Q: The target is a fimbrial-like protein from Providencia, with this sequence: MLNIRNHKLSTLVACLLMASTMQSFAGNKLEILADIQSIGECDIEVTPSNIEMTRRPVVGDFRLNDAVDITPIKLSYQCRDYETTVMPEVMVTGDVSNDPNLFLTENPAGAKGVGFMLKNGEVSELVGFYSKGKTLKNNESFYLPAGSTKGSLPMTIGFVRQADNSTVTAGSAKASILLTVVMP

The starting design is a 72-residue minibinder: SFLYLNENGKPYTAEEIKEWREAMYRPLDKLLEYIEKNAGKMSPRRYERMLRAQERAARKVEKRFKEMKEQL

In silico complex, binder last:
């Protein structure tokens, strides 16, 4: 099951705690030269946010370099209050399989030798899926377009064999992937 | 309506909601671990921004968990 966050909260200021003793500074003037920074917020959504592969593949279906199933997904973003030269960063995090290019939640009773591959972009062919396009690995980042307040990007999930040619063992395969927006 | 549906197009069960929350906390914890492990390789500003992003992500997970429970 892939679950993607619905919401990114902005960096916001202004927790003013007016708790207590106020000291009057009548007649005083304070000037502060402040470094003005672009403070931005981006909200991202992934559609679909949870995926069950509808095929029930068998061990023999898993060939090196090929996917047994793929699912297109769309990353939608809406950003505000940032400079047009800023490129928001999206960081990818999840449970890594024995193959560092794949996500797979550890399960001693689960499937072995397989995993889920995330592509930045559309990759529509099963044959050669592992090597095509731009693979996003755990702790990697990509960037949203500068100057865009909203838009969408295509992404792809593929169910693939681990590249080390490990023995494929039948069982449940699950992964969770978190996409986190980091404003510069 | 903000009806959250599982991958089969049906409302989440109570067990699925718990499993969903546990599944999302694993990458949240890994992100925090990554930030702390790499703190010496990043600027103080980047470190702060990454921590805030991780905290916002955690609050979003908790908000959705609460919303899912309200649908039961």
């Amino acid at each position: 099951m892939l679950n993607i966050r619905n919401h990114k909260l902005s960096t916001l200021v202004a927790c003013l705690l007016m708790a207590s003793t106020m000291q009057s500074f009548a007649g005083n003037k304070l000037e502060i030269l402040a470094d003005i920074q672009s403070i931005g917020e981006c909200d991202i959504e992934v559609t679909p946010s949870n995926i069950e592969m509808t095929r029930r593949p068998v061990v023999g279906d898993f060939r090196l370099n090929d996917a047994v199933d793929i699912t297109p997904i769309k990353l939608s973003y809406q950003c505000r209050d940032y400079e047009t030269t800023v490129m928001p960063e999206v960081m990818v995090t999840g449970d890594v399989s024995n193959d560092p290019n794949l996500f797979l939640t550890e399960n001693p009773a689960g499937a072995k030798g397989v995993g889920f591959m995330l592509k930045n972009g559309e990759v529509s062919e099963l044959v050669g899926f592992y090597s095509k396009g731009k693979t996003l690995k755990n702790n990697e980042s990509f960037y949203l377009p500068a100057g865009s307040t909203k838009g969408s990007l295509p992404m792809t999930i593929g169910f693939v064999r681990q590249a080390d040619n490990s023995t494929v063992t039948a069982g449940s395969a699950k992964a969770s992937i978190l996409l986190t927006v980091v404003m510069p | 309506s903000f009806l959250y549906l599982n991958e089969n197009g049906k409302p989440y069960t109570a067990e699925e909601i718990k499993e969903w929350r546990e599944a999302m906390y694993r990458p949240l914890d890994k992100l925090l671990e990554y930030i702390e492990k790499n703190a010496g390789k990043m600027s103080p500003r980047r470190y702060e921004r990454m921590l805030r992003a991780q905290e916002r992500a955690a609050r979003k997970v908790e908000k959705r968990f609460k919303e899912m429970k309200e649908q039961l």

A: None of these binders has been made or tested, so every structure and outcome here is a prediction.

Q: How does L28F, in the binder's first helix, fare?

A: It ranks far lower than the starting design, which stays the baseline. Leu28 rests against the target's Leu178, whereas phenylalanine only grazes it. The binder shifts, and its Ala23 loses a backbone hydrogen bond to target Ser176. The ring probably fits poorly in the space leucine fills.

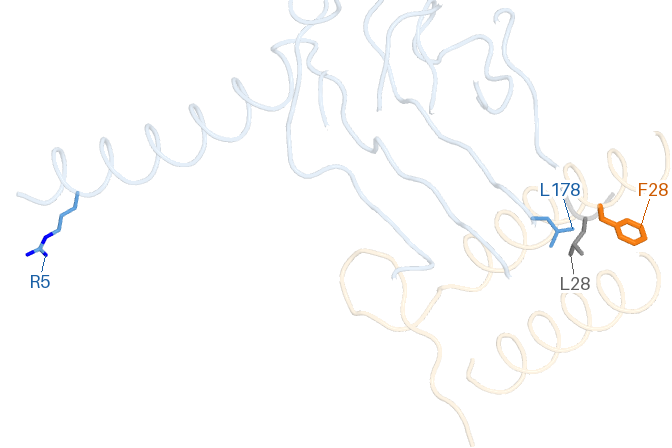
L28F is shown with target Arg5 and Leu178, with the old side chain gray, the new one orange and target residues blue. These views use one predicted model apiece and draw its polar contacts as dashes; a bond that most other predictions lack is treated as absent in the text.

Q: What about R45G/R64G, in the second helix?

A: This mutant ranks lower. Arg45 hydrogen-bonds to the backbone of target Pro184, and Arg64 brushes target Glu45 and Ser49. Neither glycine holds a contact, and the binder moves. The lost bond may matter, as may glycine's tendency to loosen helices.

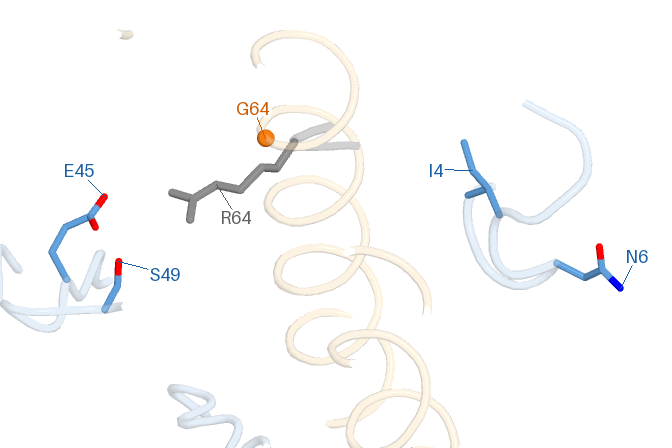
R64G is shown with target Ile4, Asn6, Glu45 and Ser49.

Q: And E7A/M24F, in the opening loop and first helix?

A: The pair ranks higher and becomes the baseline. Glu7 sits near a like charge, the target's Glu52. Alanine removes that pairing, nestles against target Asn50, Ile51 and Glu52, and hydrogen-bonds to Asn50 through its backbone. As the binder resettles, position 24 trades target Leu178 for Ser176. Relief of repulsion is a plausible reason, but either mutation could supply the gain.

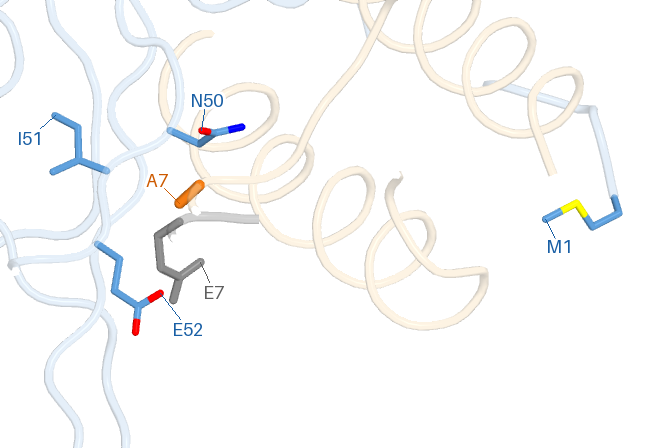
E7A is shown with target Asn50, Ile51 and Glu52.

Q: On that new baseline, what does R56N do in the second helix?

A: The ranking is about the same. A glancing contact with target Val181 gives way to equally faint ones with Asp35 and Gln37. The binder's Tyr12 and Trp20 gain contacts around target Glu31, without a clear benefit, so the mutation is not kept.

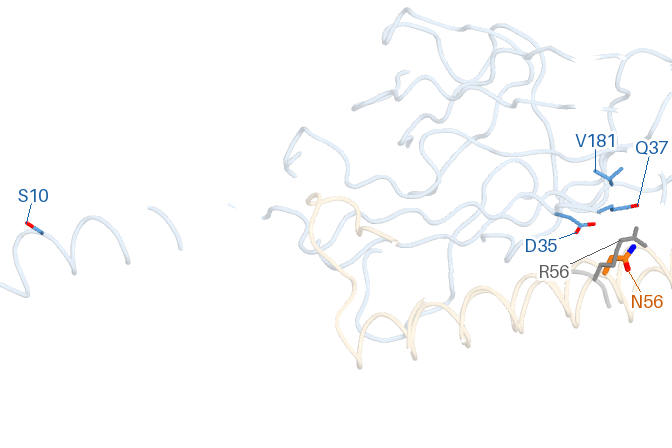
R56N is shown with target Asp35, Gln37 and Val181.

Q: What happens with W20V/R64L, one mutation in each helix?

A: It ranks far lower. In the baseline model, Trp20 and Arg64 both lean on the target's Leu16, and neither replacement keeps a steady contact. The binder's Ala7 also slips off target Glu52. Losing tryptophan's broad surface may be costly, though this mutant cannot separate the two changes.

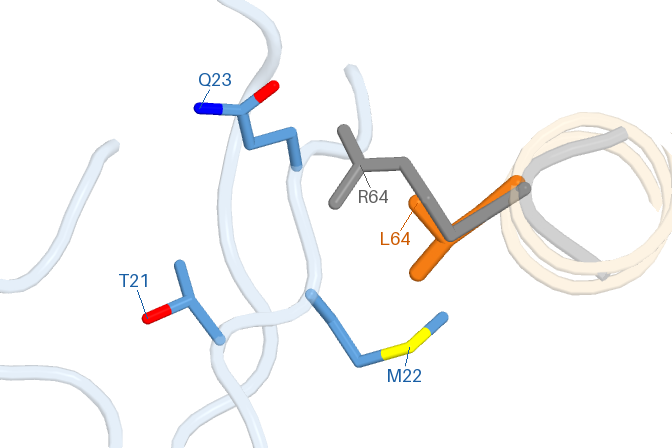
R64L is shown with target Thr21, Met22 and Gln23, with the old binder laid onto the new pose.

Q: And R64Q alone?

A: That ranks about level, and the baseline stays. Glutamine gives up target Leu16 and just reaches Leu33, while the binder's Tyr12, Trp20 and Phe24 gain contacts at target Glu31 or Leu33. Arginine seems dispensable here, which points toward W20V in the previous mutant, although leucine at 64 could carry its own cost.

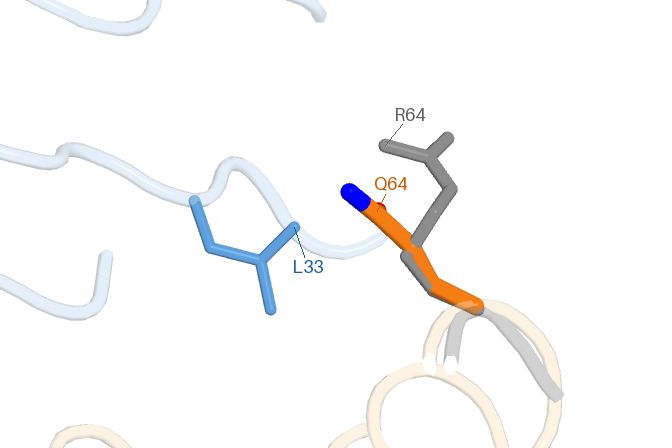
R64Q is shown with target Leu33, with the old binder laid onto the new pose.

Q: How does R21M, in the first helix, compare?

A: It ranks lower. Neither side chain has a steady partner on the target, and the repositioned binder even gains hydrogen bonds elsewhere. The contacts do not explain this result.

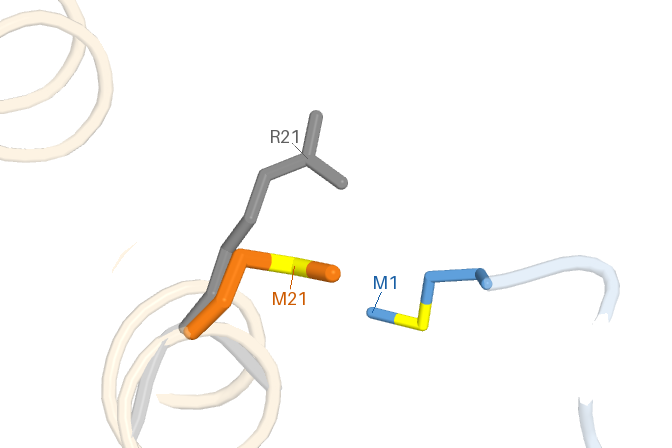
R21M is shown with target Met1, with the old binder laid onto the new pose.

Q: What about A57V, in the second helix?

A: Its rank is essentially unchanged. Alanine makes no steady contact, while valine reaches the target's Leu178 and Thr180, and binder Arg56 gains a salt bridge to target Glu41. Valine's weaker preference for helices may offset the added packing. Ala57 stays.

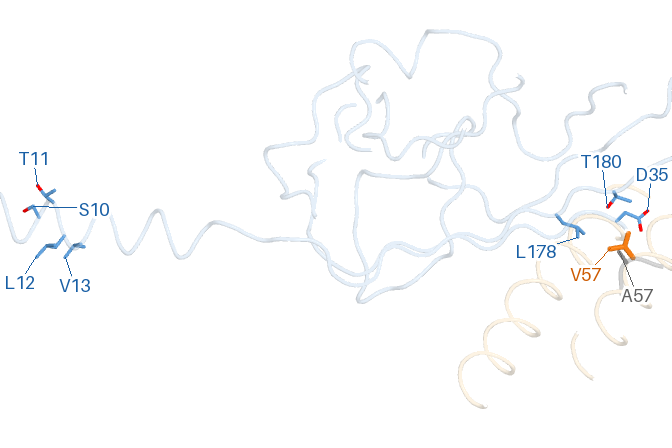
A57V is shown with target residues including Asp35, Leu178 and Thr180.

Q: What does P27N do in the first helix?

A: It ranks higher and joins E7A/M24F in the baseline. Proline lies against the target's Thr93 and Leu178; asparagine keeps the Leu178 contact and hydrogen-bonds to Ser176. The binder shifts, so that its Glu19 forms a salt bridge with target Lys174 and its Lys30 meets target Gly94, while its Ala23 and Arg26 lose hydrogen bonds. A compact amide probably suits the serine's hydroxyl, and removing proline may also ease the helix.

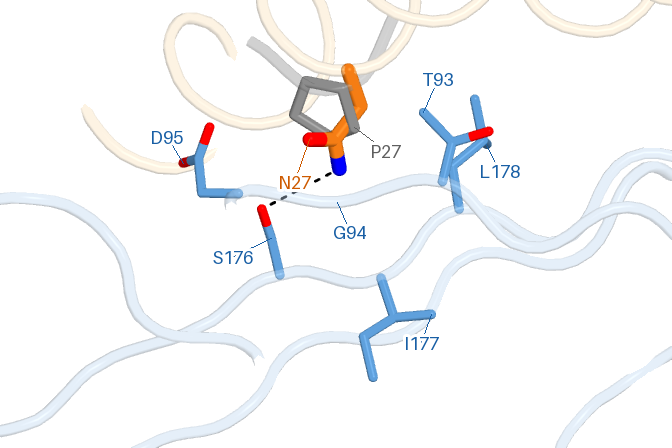
P27N is shown with target residues including Thr93, Ser176 and Leu178.

Q: And N27Y, at that same position?

A: Tyrosine ranks far lower. It makes more contacts than asparagine, including hydrogen bonds to the target's Asp95, Thr105 and Ser176 backbone. However, binder Glu19 loses its salt bridge, and binder Arg26 and Ala7 lose packing against target Asp95 and Ile51, respectively. The large ring seems to gain its contacts at the expense of others.

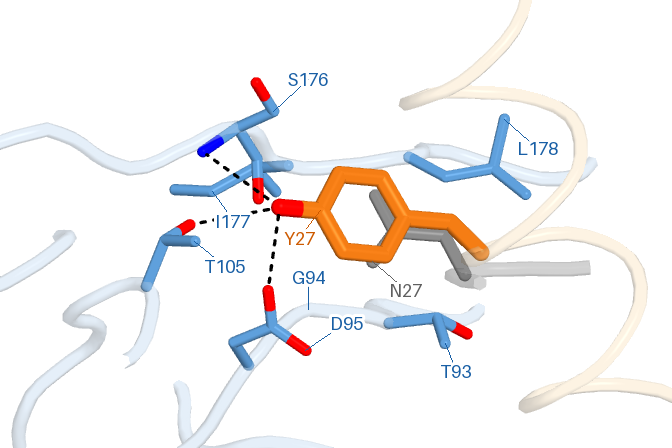
N27Y is shown with target residues including Asp95, Thr105 and Ser176.

Q: Where does R26N/V61T land, with a change in each helix?

A: Far lower than the baseline. Arg26's salt bridge with target Asp95 becomes a hydrogen bond from a neutral asparagine. Val61 sits against target Leu33, a contact that the similarly shaped but more polar threonine does not hold. Either the lost charge pair or the lost hydrophobic contact could account for the drop.

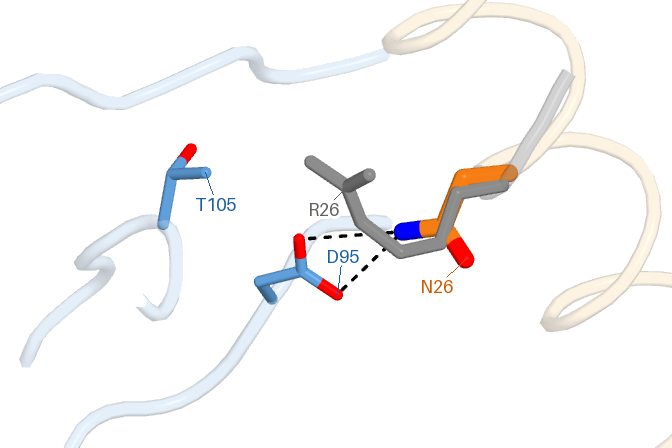
R26N is shown with target Asp95 and Thr105.

Q: How about L31T, in the first helix?

A: This mutant ranks far lower. Leu31 fits against the target's Met91 and Thr180, but with threonine the binder has no reliably predicted placement, so its new contacts cannot be read. Threonine is probably too short and polar for this patch.

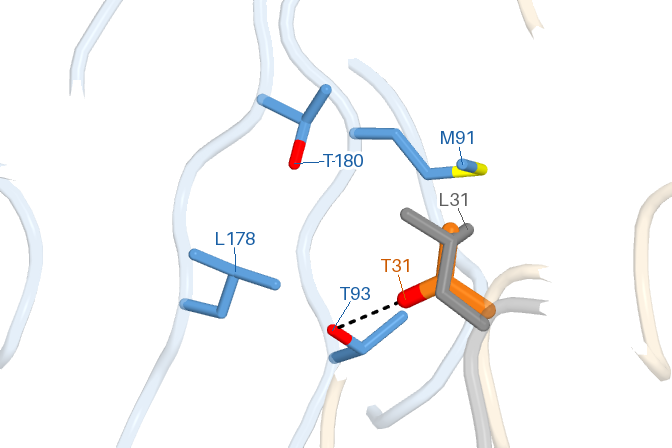
L31T is shown with target Met91, Thr93, Leu178 and Thr180.

Q: What comes of E16L, early in that helix?

A: It ranks about even and is not carried forward. Glu16's salt bridge with target Lys29 disappears, and leucine finds no partner. The binder's opening loop loses contacts around target Asn50 to Glu52, but its Ser1 gains others at target Ile44 to Val46, which may compensate.

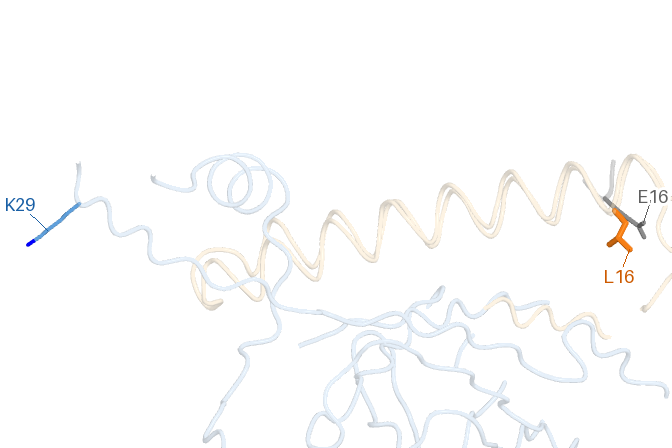
E16L is shown with target Lys29.

Q: And R46F/R52N, both in the second helix?

A: Together they rank lower. Arg46 forms a salt bridge with the target's Glu89, whereas phenylalanine merely skims Glu89 and Val182. The binder's Tyr34 and Met50 also come away from target Met91. Position 52 has no steady contact before or after, so R46F is the likelier cause, though it is not isolated.

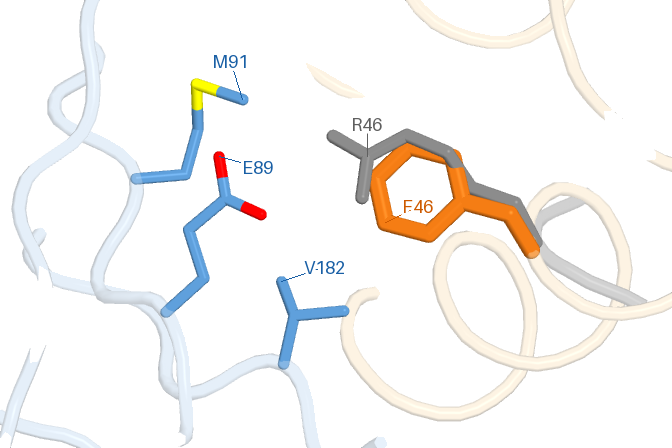
R46F is shown with target Glu89, Met91 and Val182.

Q: What is the result for K30T/A57L, spanning both helices?

A: It ranks far lower. Lys30 lies along the target's Gly94 and Asp95 and pairs with the aspartate's charge; threonine touches Thr93 instead. Ala57 hardly reaches target Thr180, while leucine presses on both Leu178 and Thr180. Valine makes those contacts without penalty on the earlier baseline, which suggests the lost salt bridge matters, but leucine's extra bulk could also contribute.

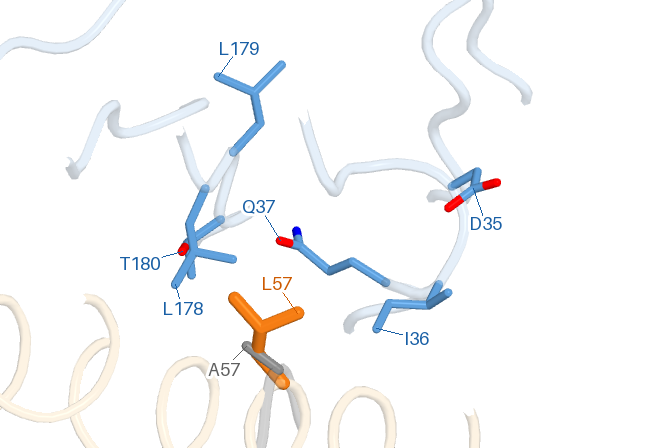
A57L is shown with target residues including Asp35, Leu178 and Thr180.

Q: How does F24Y fare in the first helix?

A: Adding the hydroxyl makes it rank lower. In this baseline, Phe24 spans two target strands, covering Glu31 to Leu33 and Ser176 to Leu178. Tyrosine keeps only Leu33, adding a hydrogen bond to its backbone, and binder Tyr34 and Met50 lose target Met91. Satisfying the hydroxyl may draw the ring out of its broad seat.

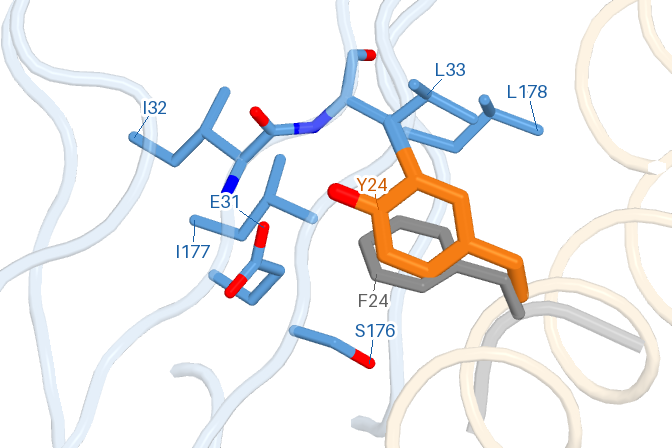
F24Y is shown with target Glu31 to Leu33 and Ser176 to Leu178.

Q: What about A23T/N27V, a turn apart on that helix?

A: The combination ranks lower. Position 23 only brushes target Ser176 either way. Valine at 27 contacts target Thr93 and Leu178, much as proline does, and lacks the hydrogen bond to Ser176. The binder's Arg26 and Lys30 also lose some packing. This fits a preference for a small polar side chain at 27, though A23T may share the cost.

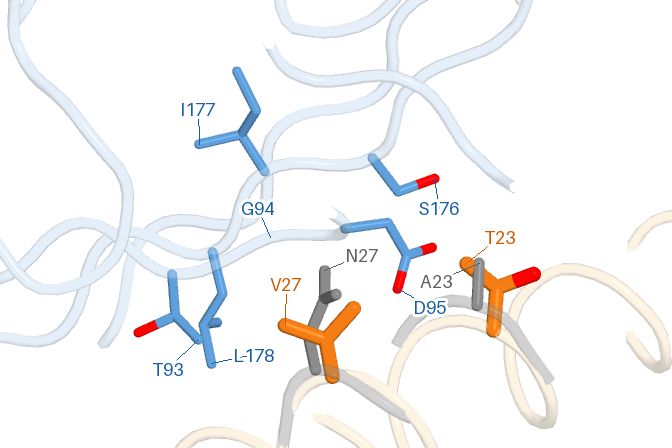
A23T/N27V is shown with target residues including Thr93, Ser176 and Leu178.

Q: And Y34L, farther along the first helix?

A: Leucine ranks lower. Tyr34 touches both Met91 and Asn139 on the target, while leucine retains only Asn139, although binder Leu31 picks up target Thr93. The longer aromatic side chain appears better able to cover both.

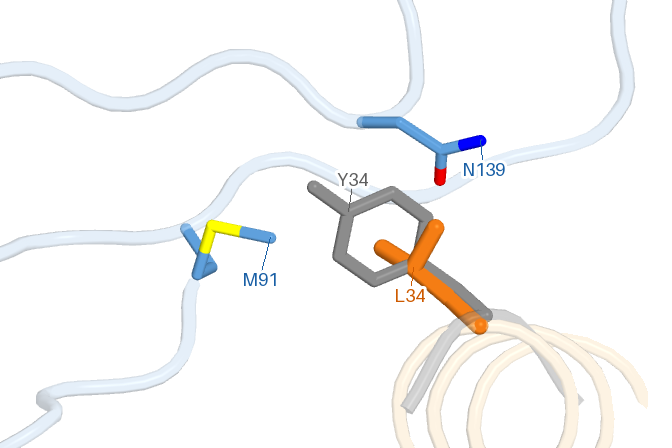
Y34L is shown with target Met91 and Asn139.

Q: Which design is best overall?

A: The one carrying E7A/M24F/P27N, which ranks far higher than the start and has a confidently predicted interface: SFLYLNANGKPYTAEEIKEWREAFYRNLDKLLEYIEKNAGKMSPRRYERMLRAQERAARKVEKRFKEMKEQL

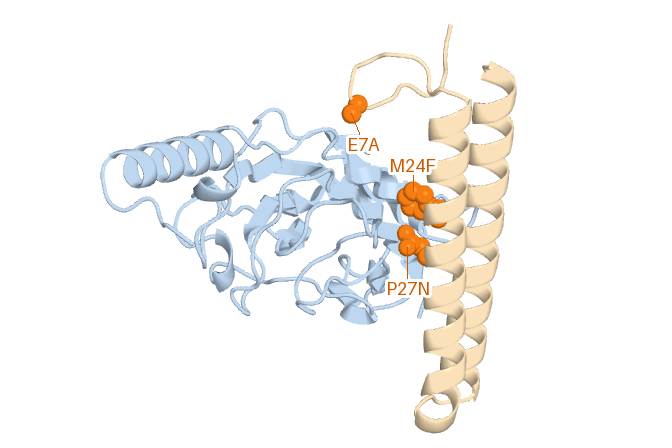
The final complex is shown with the target pale blue, the binder pale orange and the side chains changed by E7A/M24F/P27N as orange spheres.

Q: What does this target want from a binder?

A: The predictions favor hydrophobic side chains fitted closely to its strands. On the binder, that means phenylalanine at 24 between target Leu33 and Leu178, leucine at 28 on Leu178, leucine at 31 on Met91 and Thr180, and tyrosine at 34 across Met91 and Asn139. Asparagine at 27 supplies a compact partner for target Ser176.

With less certainty, because the evidence comes from paired mutations, they favor the binder's Trp20 and Val61 near target Leu33, positive charges at 26 and 30 facing target Asp95 and at 46 facing Glu89, and a small neutral residue at 7 beside Glu52.

They disfavor bulky rings at binder positions 27 and 28, a hydroxyl on the ring at 24, a short polar residue at 31, methionine at 21, and glycines at 45 and 64 together. Extra contacts alone do not ensure better predicted binding, especially when they displace existing ones.